The target is a LysM peptidoglycan-binding domain-containing protein from Nonlabens sp.

Target sequence: MVKEKYQSVLDLGEKLNIQNGDVKINGDTLEIRGTAATPYHKNLLLDEIKKIGGASPSDLIADIKVADESIYAKHVVKNGESLSLIATHYFKNPLRYRQIFVANIDILKNPDLIHTGQELVIPNL

Starting nanobody (VHH), numbered sequentially along the chain: DVQLQASGGGSVQAGGSLRLSCVASQNILDDYIMGWYRQVPGSQRERVALIFGRVKKYAGSVEGRFTISRDNAKNSIYLQMNNLKPEDSAVYYCRAQGSNDYWGQGTQVTVSS

In silico complex, binder last:
Amino acid sequence: MVKEKYQSVLDLGEKLNIQNGDVKINGDTLEIRGTAATPYHKNLLLDEIKKIGGASPSDLIADIKVADESIYAKHVVKNGESLSLIATHYFKNPLRYRQIFVANIDILKNPDLIHTGQELVIPNL
Amino acid sequence: DVQLQASGGGSVQAGGSLRLSCVASQNILDDYIMGWYRQVPGSQRERVALIFGRVKKYAGSVEGRFTISRDNAKNSIYLQMNNLKPEDSAVYYCRAQGSNDYWGQGTQVTVSS
């Protein structure tokens, strides 16, 4: 059944704390809606959908809104991370560390000096 | 070696506006974080605004009044300063941060009450 096929999308939505979620089955089509906190969370859901149903699945309609489109994500620095590694994670391009640095100048003095536990804004590009 | 030429400073009454320009001698805006800093005598330079790509950030004291922008075709960045206050009086410097660190010579802004 279509809901079972996409169960990992529904589980990810719960993990990401999607707000105002709604799931309907309309014939052979799963209709899902809700509000992701950030564009990054929405993209994680869209990537999971693509993994299961391909780029344009005919059996799923998703209407996922974003609560805060002023940023791409928030990121808590993990042990051993650099801005370049964080940029690679979010943008697949380590040179995007420069955008992250500019977005966080209030708490970062130097792009090479970040600390575990700092919360960084990941900007929209 | 990159040269940065800042201009557009001057004297203005409080509430007035000025536009600063910084021209780079080479095409560096896609590779360098560009910014404006300011300094009053006896103090350290303070960060006013940064730009890289479309991402901009301002010091809290100037947000809503100052706008940084760039023009890649002219190798230039700008600082539009509106609603100027006497405390905005300083020497303003442009900076390029990347594989090297370049500073302009500065342009004086004086705001009288």
């Amino acid at each position: 059944m279509v809901k079972e096929k996409y169960q990992s999308v529904l589980d990810l939505g719960e993990k990401l704390n999607i707000q105002n979620g709604d799931v309907k089955i309309n014939g052979d089509t799963l209709e899902i809606r809700g509000t992701a906190a950030t564009p990054y969370h929405k993209n994680l859901l869209l990537d999971e959908i693509k993994k299961i149903g391909g780029a344009s699945p005919s059996d799923l309609i998703a209407d996922i809104k974003v609560a805060d489109e002023s940023i791409y994500a928030k990121h808590v620095v993990k042990n051993g991370e650099s801005l370049s590694l964080i940029a690679t994670h979010y943008f697949k391009n380590p040179l995007r560390y420069r955008q992250i640095f500019v977005a966080n100048i209030d708490i970062l003095k130097n792009p090479d000096l970040i600390h575990t536990g700092q919360e960084l804004v990941i900007p929209n590009l | 070696d990159v040269q940065l030429q800042a201009s557009g400073g001057g004297s203005v009454q409080a509430g007035g506006s000025l536009r600063l320009s910084c021209v780079a001698s080479q095409n560096i805006l896609d590779d360098y974080i560009m910014g404006w800093y300011r300094q009053v005598p006896g103090s350290q330079r303070e960060r006013v605004a940064l730009i890289f790509g479309r991402v901009k950030k301002y010091a809290g004291s100037v947000e809503g009044r100052f706008t940084i922008s760039r023009d890649n075709a002219k190798n230039s960045i700008y600082l539009q300063m509106n609603n100027l206050k006497p405390e905005d009086s300083a020497v303003y410097y442009c900076r390029a941060q990347g594989s090297n660190d370049y500073w302009g010579q500065g342009t004086q802004v004086t705001v009288s009450s």

All structures and outcomes here are predictions, and none has been tested by experiment.

Q: The starting nanobody is the first parent. What does Arg54→Ile, in its CDR2, do?

A: The mutant ranks about level with the parent and is not kept. The parent has no reliably placed binding mode, whereas in the mutant Ile54 rests against target Leu125. Two aliphatic side chains suit each other, but this contact brings no clear gain.

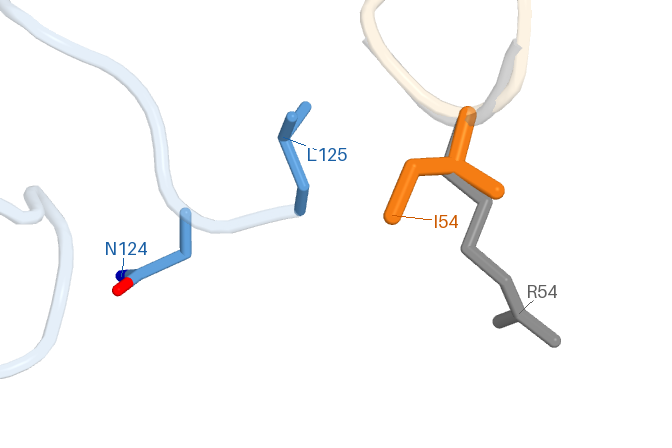
Arg54→Ile, with the old side chain in gray, the new one in orange, and target Asn124 and Leu125 in blue. Dashes in these pictures mark polar contacts in a single prediction; the text follows the consensus of the predictions, so the two can differ.

Q: How does Asp31→Gly, in the binder's CDR1, compare with the parent?

A: The predicted effect is neutral. Glycine removes a negative charge and frees the backbone, yet the nanobody's placement is uncertain both before and after.

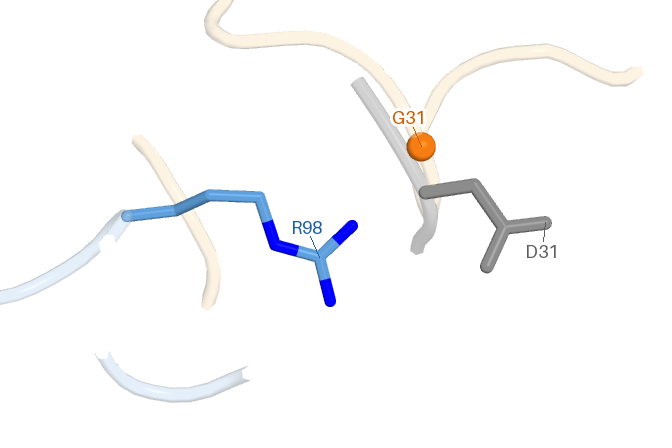
Asp31→Gly, shown with target Arg98.

Q: What follows from Phe52→Tyr in the binder's CDR2?

A: This mutant ranks worse, so phenylalanine stays. Tyrosine keeps the aromatic ring and adds a polar hydroxyl at its tip. Neither version docks convincingly, so no particular contact explains the loss.

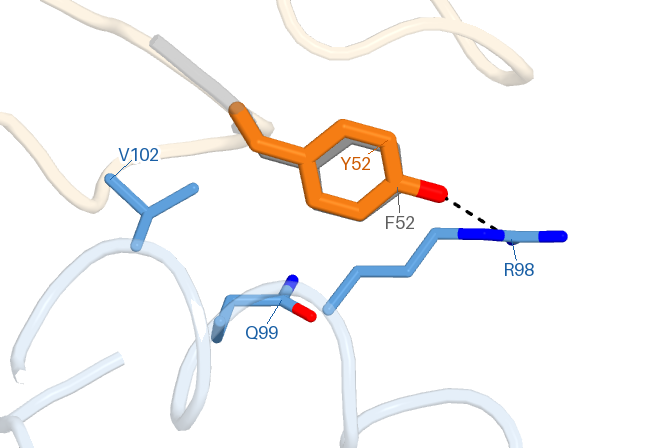
Phe52→Tyr, with target Arg98, Gln99 and Val102.

Q: Val55→Leu lengthens a hydrophobic side chain in CDR2. How does it score?

A: It scores about the same as the parent. Leucine adds a carbon and moves the branch away from the backbone, but the binding mode remains unresolved.

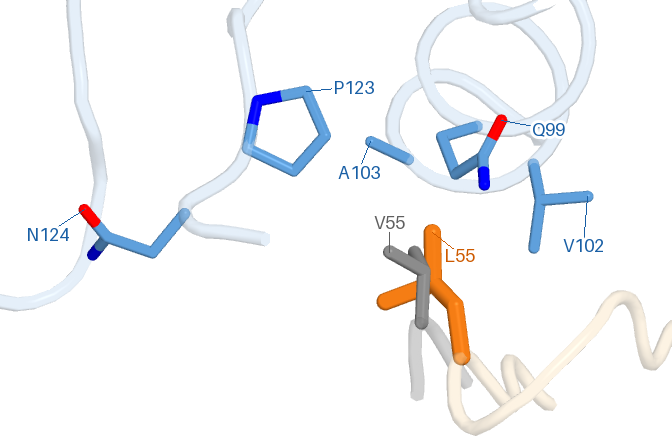
Val55→Leu, with target Gln99, Val102, Ala103, Pro123 and Asn124.

Q: What is the effect of Arg54→Lys in CDR2?

A: Predicted binding is essentially unchanged. Where the parent has no dependable contacts, Lys54 just grazes target Leu125. Keeping the positive charge fares like removing it with isoleucine, which suggests that charge here matters little in this parent.

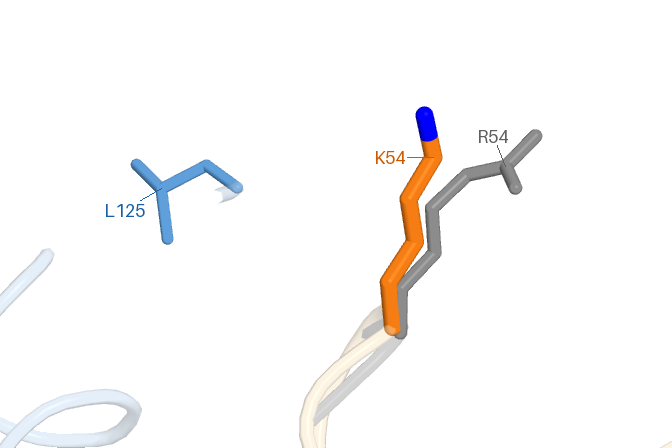
Arg54→Lys, shown with target Leu125.

Q: Phe52→Arg exchanges a CDR2 ring for a long, charged side chain. What happens?

A: The mutation is predicted to impair binding. The complex is uncertain with either residue, so the drop cannot be traced to a specific clash or repulsion.

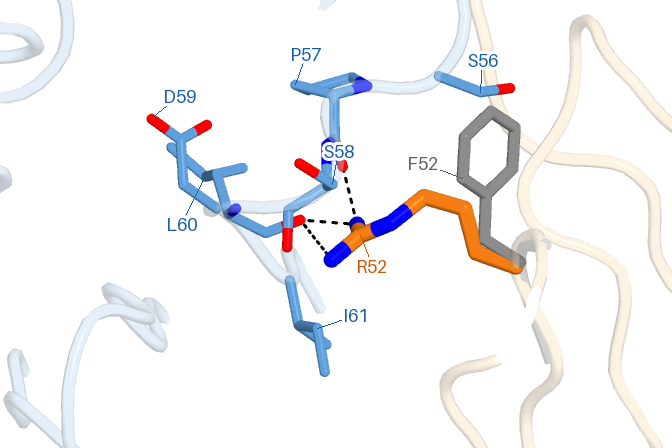
Phe52→Arg, with the old binder laid onto the new pose and target residues Ser56 through Ile61 drawn.

Q: How does the binder fare with Phe52→Trp?

A: It scores below the parent. Tryptophan offers a broader aromatic surface, but the nanobody still finds no trustworthy orientation. Like tyrosine and arginine, it reaches farther than phenylalanine, so extra size may be unwelcome here.

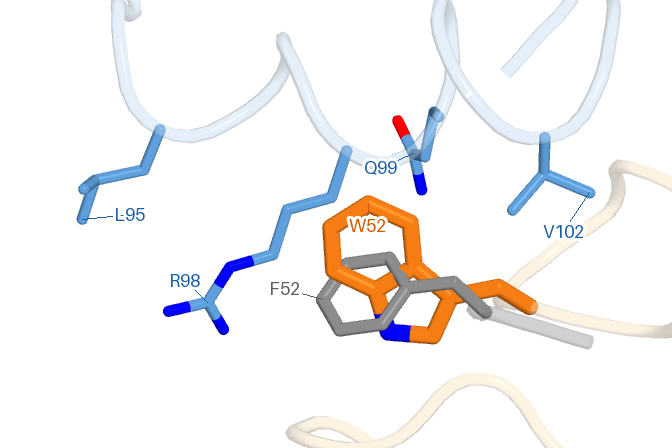
Phe52→Trp, with target Leu95, Arg98, Gln99 and Val102.

Q: What does Asp30→Phe do in the binder's CDR1?

A: The ranking hardly moves. Trading a carboxylate for a hydrophobic ring is a large chemical change, but docking stays uncertain and there is no evidence that the ring finds a partner.

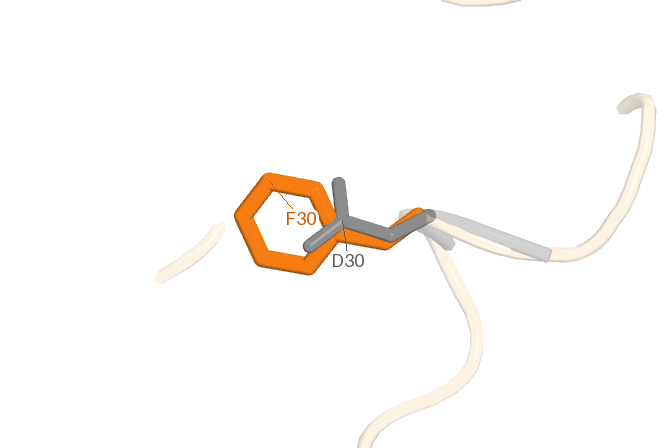
Asp30→Phe, with no target residue close enough to draw.

Q: What is predicted for Val55→Pro in CDR2?

A: The predicted effect is negative. Neither design has a settled position on the target, so contacts give no explanation. Because leucine is tolerated here, one possibility is that proline's constrained backbone and missing amide hydrogen disturb the loop.

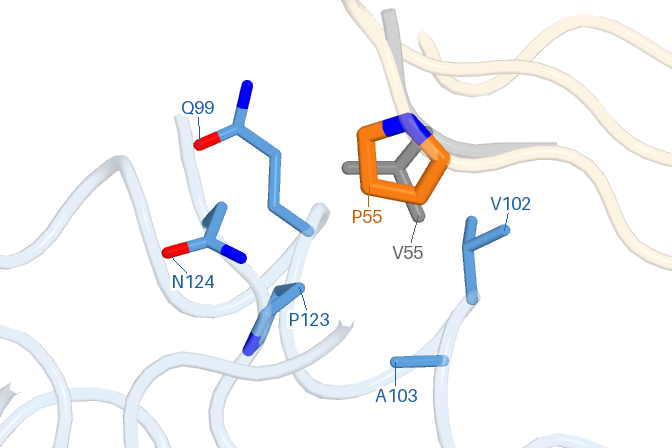
Val55→Pro, with target Gln99, Val102, Ala103, Pro123 and Asn124.

Q: In the binder's CDR3, how does Asn100→Gly rank?

A: It roughly ties with the parent. Removing the polar amide side chain leaves the nanobody's placement as doubtful as before.

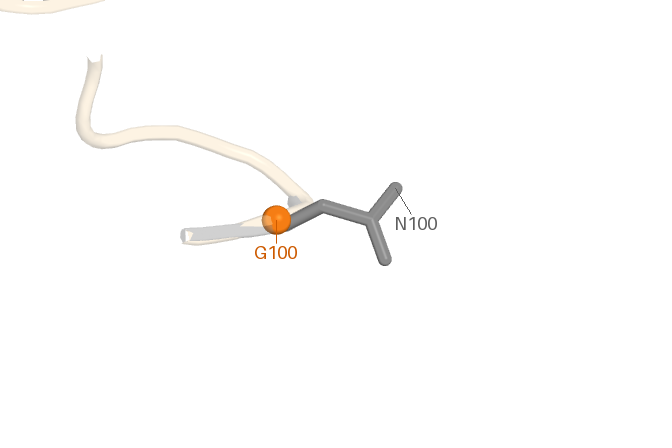
Asn100→Gly, with no target residue within drawing range.

Q: Asp31→Tyr puts an aromatic residue into CDR1. What is the result?

A: Predicted binding stays about where it is. Tyrosine can in principle stack against an arginine or donate a hydrogen bond, but neither parent nor mutant gives a credible complex in which to find such contacts.

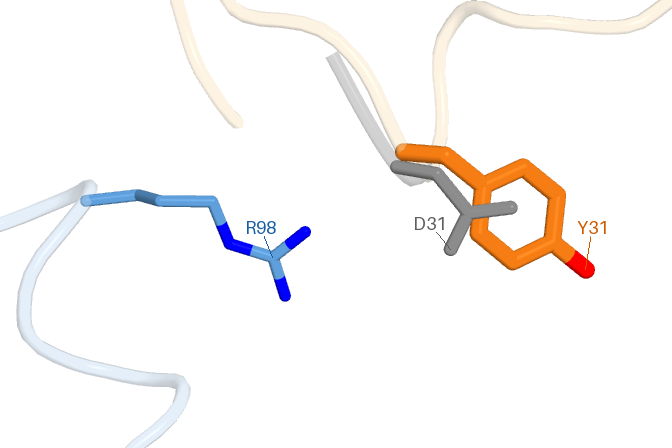
Asp31→Tyr, shown with target Arg98.

Q: What about Asp31→Asn at the same binder position?

A: The predicted effect is neutral. The parent's contacts are undefined, while Asn31 makes a backbone hydrogen bond to target Arg98. Such a bond needs no particular side chain, and glycine, tyrosine and asparagine all rank much like aspartate here.

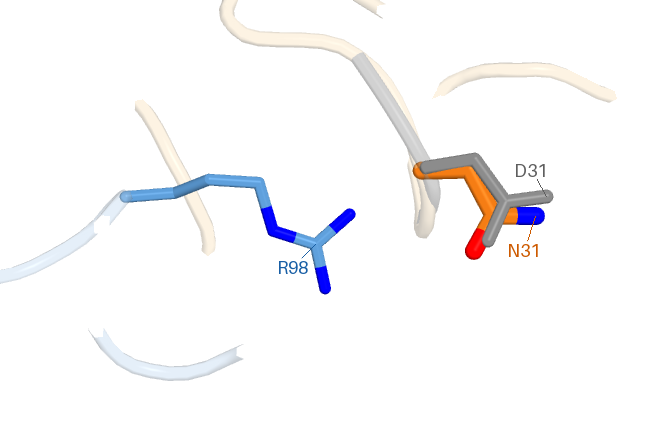
Asp31→Asn, shown with target Arg98.

Q: How does Asp30→Tyr, in CDR1, compare?

A: It scores on a par with the parent, and neither has a well-defined binding mode. Together with the phenylalanine mutant, this suggests that an aromatic ring at binder position 30 offers this parent little.

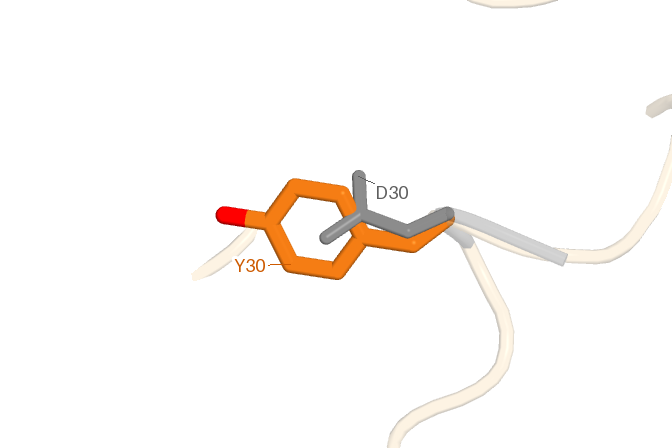
Asp30→Tyr, with no target residue near enough to show.

Q: Lys57→Ile replaces a charged CDR2 residue with a branched hydrophobic one. How does it fare?

A: The mutant ranks worse, and the starting sequence remains the parent. Both complexes are too uncertain to reveal a cause. Lysine's charge or flexible reach may be useful, though this mutation cannot separate the two.

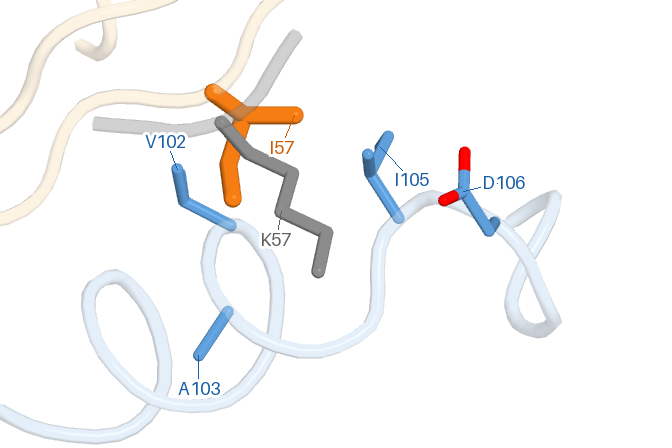
Lys57→Ile, with target Val102, Ala103, Ile105 and Asp106.

Q: What does Phe52→Leu do in CDR2?

A: It is predicted to improve binding greatly, and this mutant becomes the parent. The previously uncertain complex now has a defined arrangement, with binder Leu52 nestled against Arg98, Gln99 and Val102 on a helical stretch of the target.

Leucine can meet both the methyl groups of valine and the nonpolar stems of arginine and glutamine. Since phenylalanine ranks far below it, and tyrosine, arginine and tryptophan lower still, the likely lesson is that this surface favors a compact aliphatic side chain over a ring or a long, charged one.

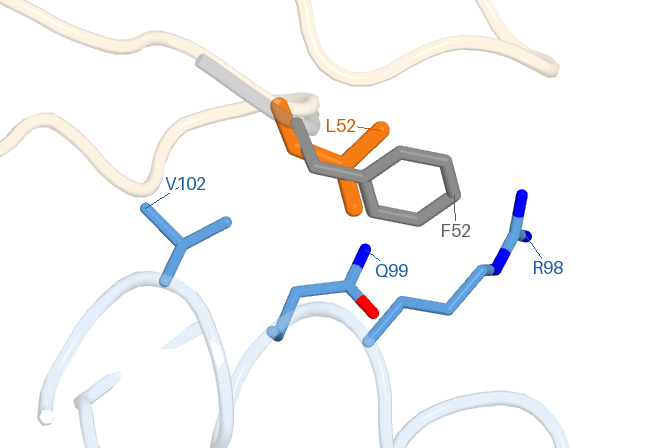
Phe52→Leu, with target Arg98, Gln99 and Val102.

Q: With Leu52 in place, what is the effect of the neighboring Gly53→Asp?

A: The mutant ranks about equal to its parent and is set aside. Binder Gly53 has no persistent contact, and Asp53 only brushes target Arg96 and Gln99. Aspartate could pair with arginine, but so glancing an approach apparently adds little.

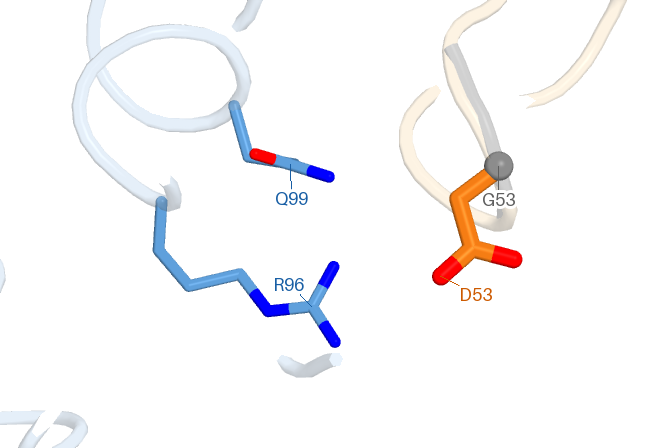
Gly53→Asp, with target Arg96 and Gln99.

Q: How does Leu50→Phe, also in CDR2, score?

A: It scores far below the parent, so leucine is retained. Binder Leu50 lies against target Val102 and Ile105, and with phenylalanine the defined binding mode is lost. The larger, rigid ring probably cannot fit against these branched side chains without displacing the surrounding interface.

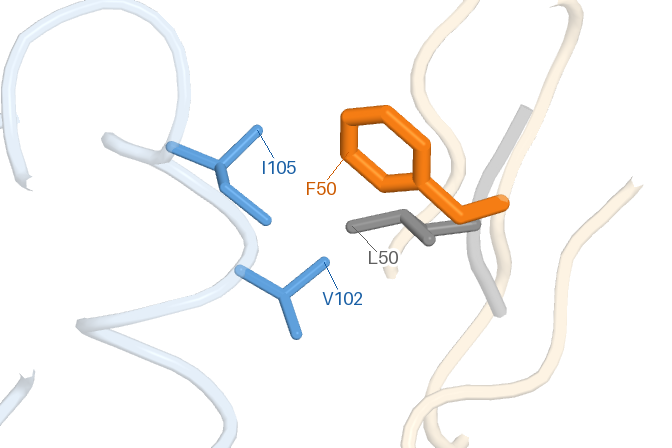
Leu50→Phe, with target Val102 and Ile105.

Q: What does the CDR3 mutation Asn100→Gly do in the parent carrying Leu52?

A: It makes no appreciable difference to the ranking and is not kept. Neither asparagine nor glycine touches the target consistently, which suggests that this position lies outside the binding surface.

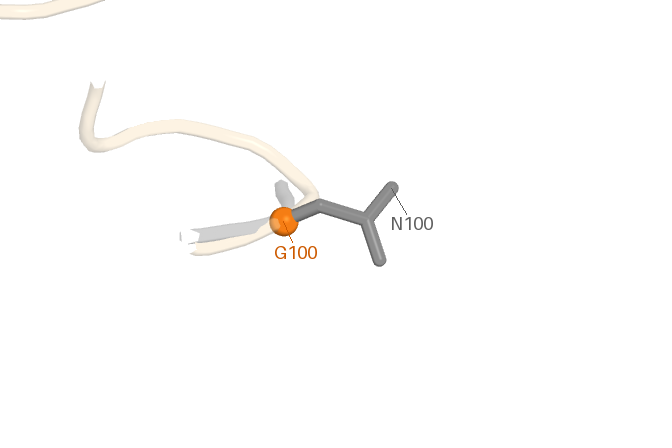
Asn100→Gly, with no target residue close enough to appear.

Q: Tyr58→Glu swaps an aromatic CDR2 residue for an acidic one. What is the predicted effect?

A: It is positive, and the mutation is carried forward. Binder Tyr58 has no lasting contact with the target, and Glu58 only skims target Ile105 and Asp106, so direct contact hardly explains the gain.

More changes around it. Binder Arg47 gains a hydrogen bond to the backbone of target Leu108, binder Leu50 gains packing against target Phe101, and binder Gly60 forms a backbone hydrogen bond to target Asp106. In exchange, binder Ile33 leaves target Phe101, and binder Arg47 and Lys57 both lose their salt bridges to target Asp106. Removing the ring or adding the charge may let the interface settle differently, but no single new contact can be given the credit.

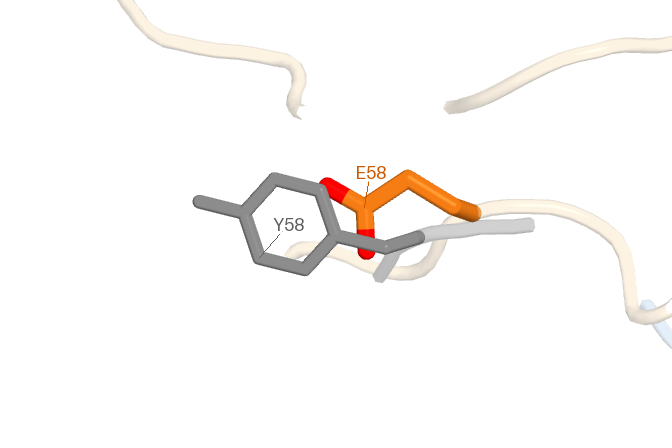
Tyr58→Glu, shown without target residues.

The best design overall is Phe52→Leu/Tyr58→Glu. It ranks far better than the starting nanobody, and its interface is predicted with moderate confidence.

Final sequence: DVQLQASGGGSVQAGGSLRLSCVASQNILDDYIMGWYRQVPGSQRERVALILGRVKKEAGSVEGRFTISRDNAKNSIYLQMNNLKPEDSAVYYCRAQGSNDYWGQGTQVTVSS

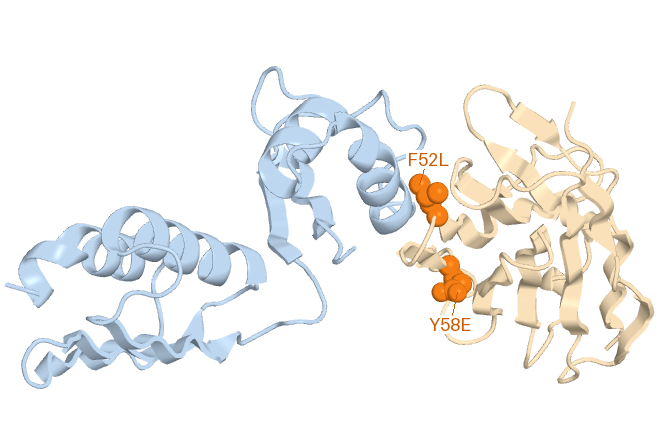
The whole final complex, with the target in pale blue, the binder in pale orange, and the side chains of Phe52→Leu/Tyr58→Glu as orange spheres.

The predictions favor a binder that covers the target's helical residues Arg98, Gln99, Phe101, Val102 and Ala103, together with Ile105 in the adjoining loop, mainly with aliphatic side chains of moderate size. The clearest preferences are for leucine at binder positions 50 and 52. In the final model, Leu50 contacts target Phe101, Val102 and Ile105, while Leu52 contacts target Arg98 and Gln99. Binder Ile33 adds packing against target Arg98 and Val102, and binder Val55 meets target Gln99, Val102, Ala103 and Pro123. Binder Lys57 and Arg54 lean on target Ile105 and Leu125, respectively.

Hydrogen bonds involving backbone atoms accompany this packing. The binder's framework Arg47 bonds to the backbone of target Ile105 and Leu108, and binder Gly60 and Asp31 make backbone hydrogen bonds to target Asp106 and Arg98, respectively. The roles of Ile33, Arg47 and Gly60 rest on the modelled structure alone, since no mutant tests them. At binder position 58, glutamate is favored over tyrosine, probably for an indirect reason.

The predictions argue against aromatic residues or arginine at binder position 52, phenylalanine at 50, proline at 55 and isoleucine at 57, although the last two are tested only in the poorly defined starting complex. The substitutions tried at 30, 31, 53, 54 and 100 make little difference. On this surface, a close aliphatic fit appears to count for more than added hydrophobic bulk.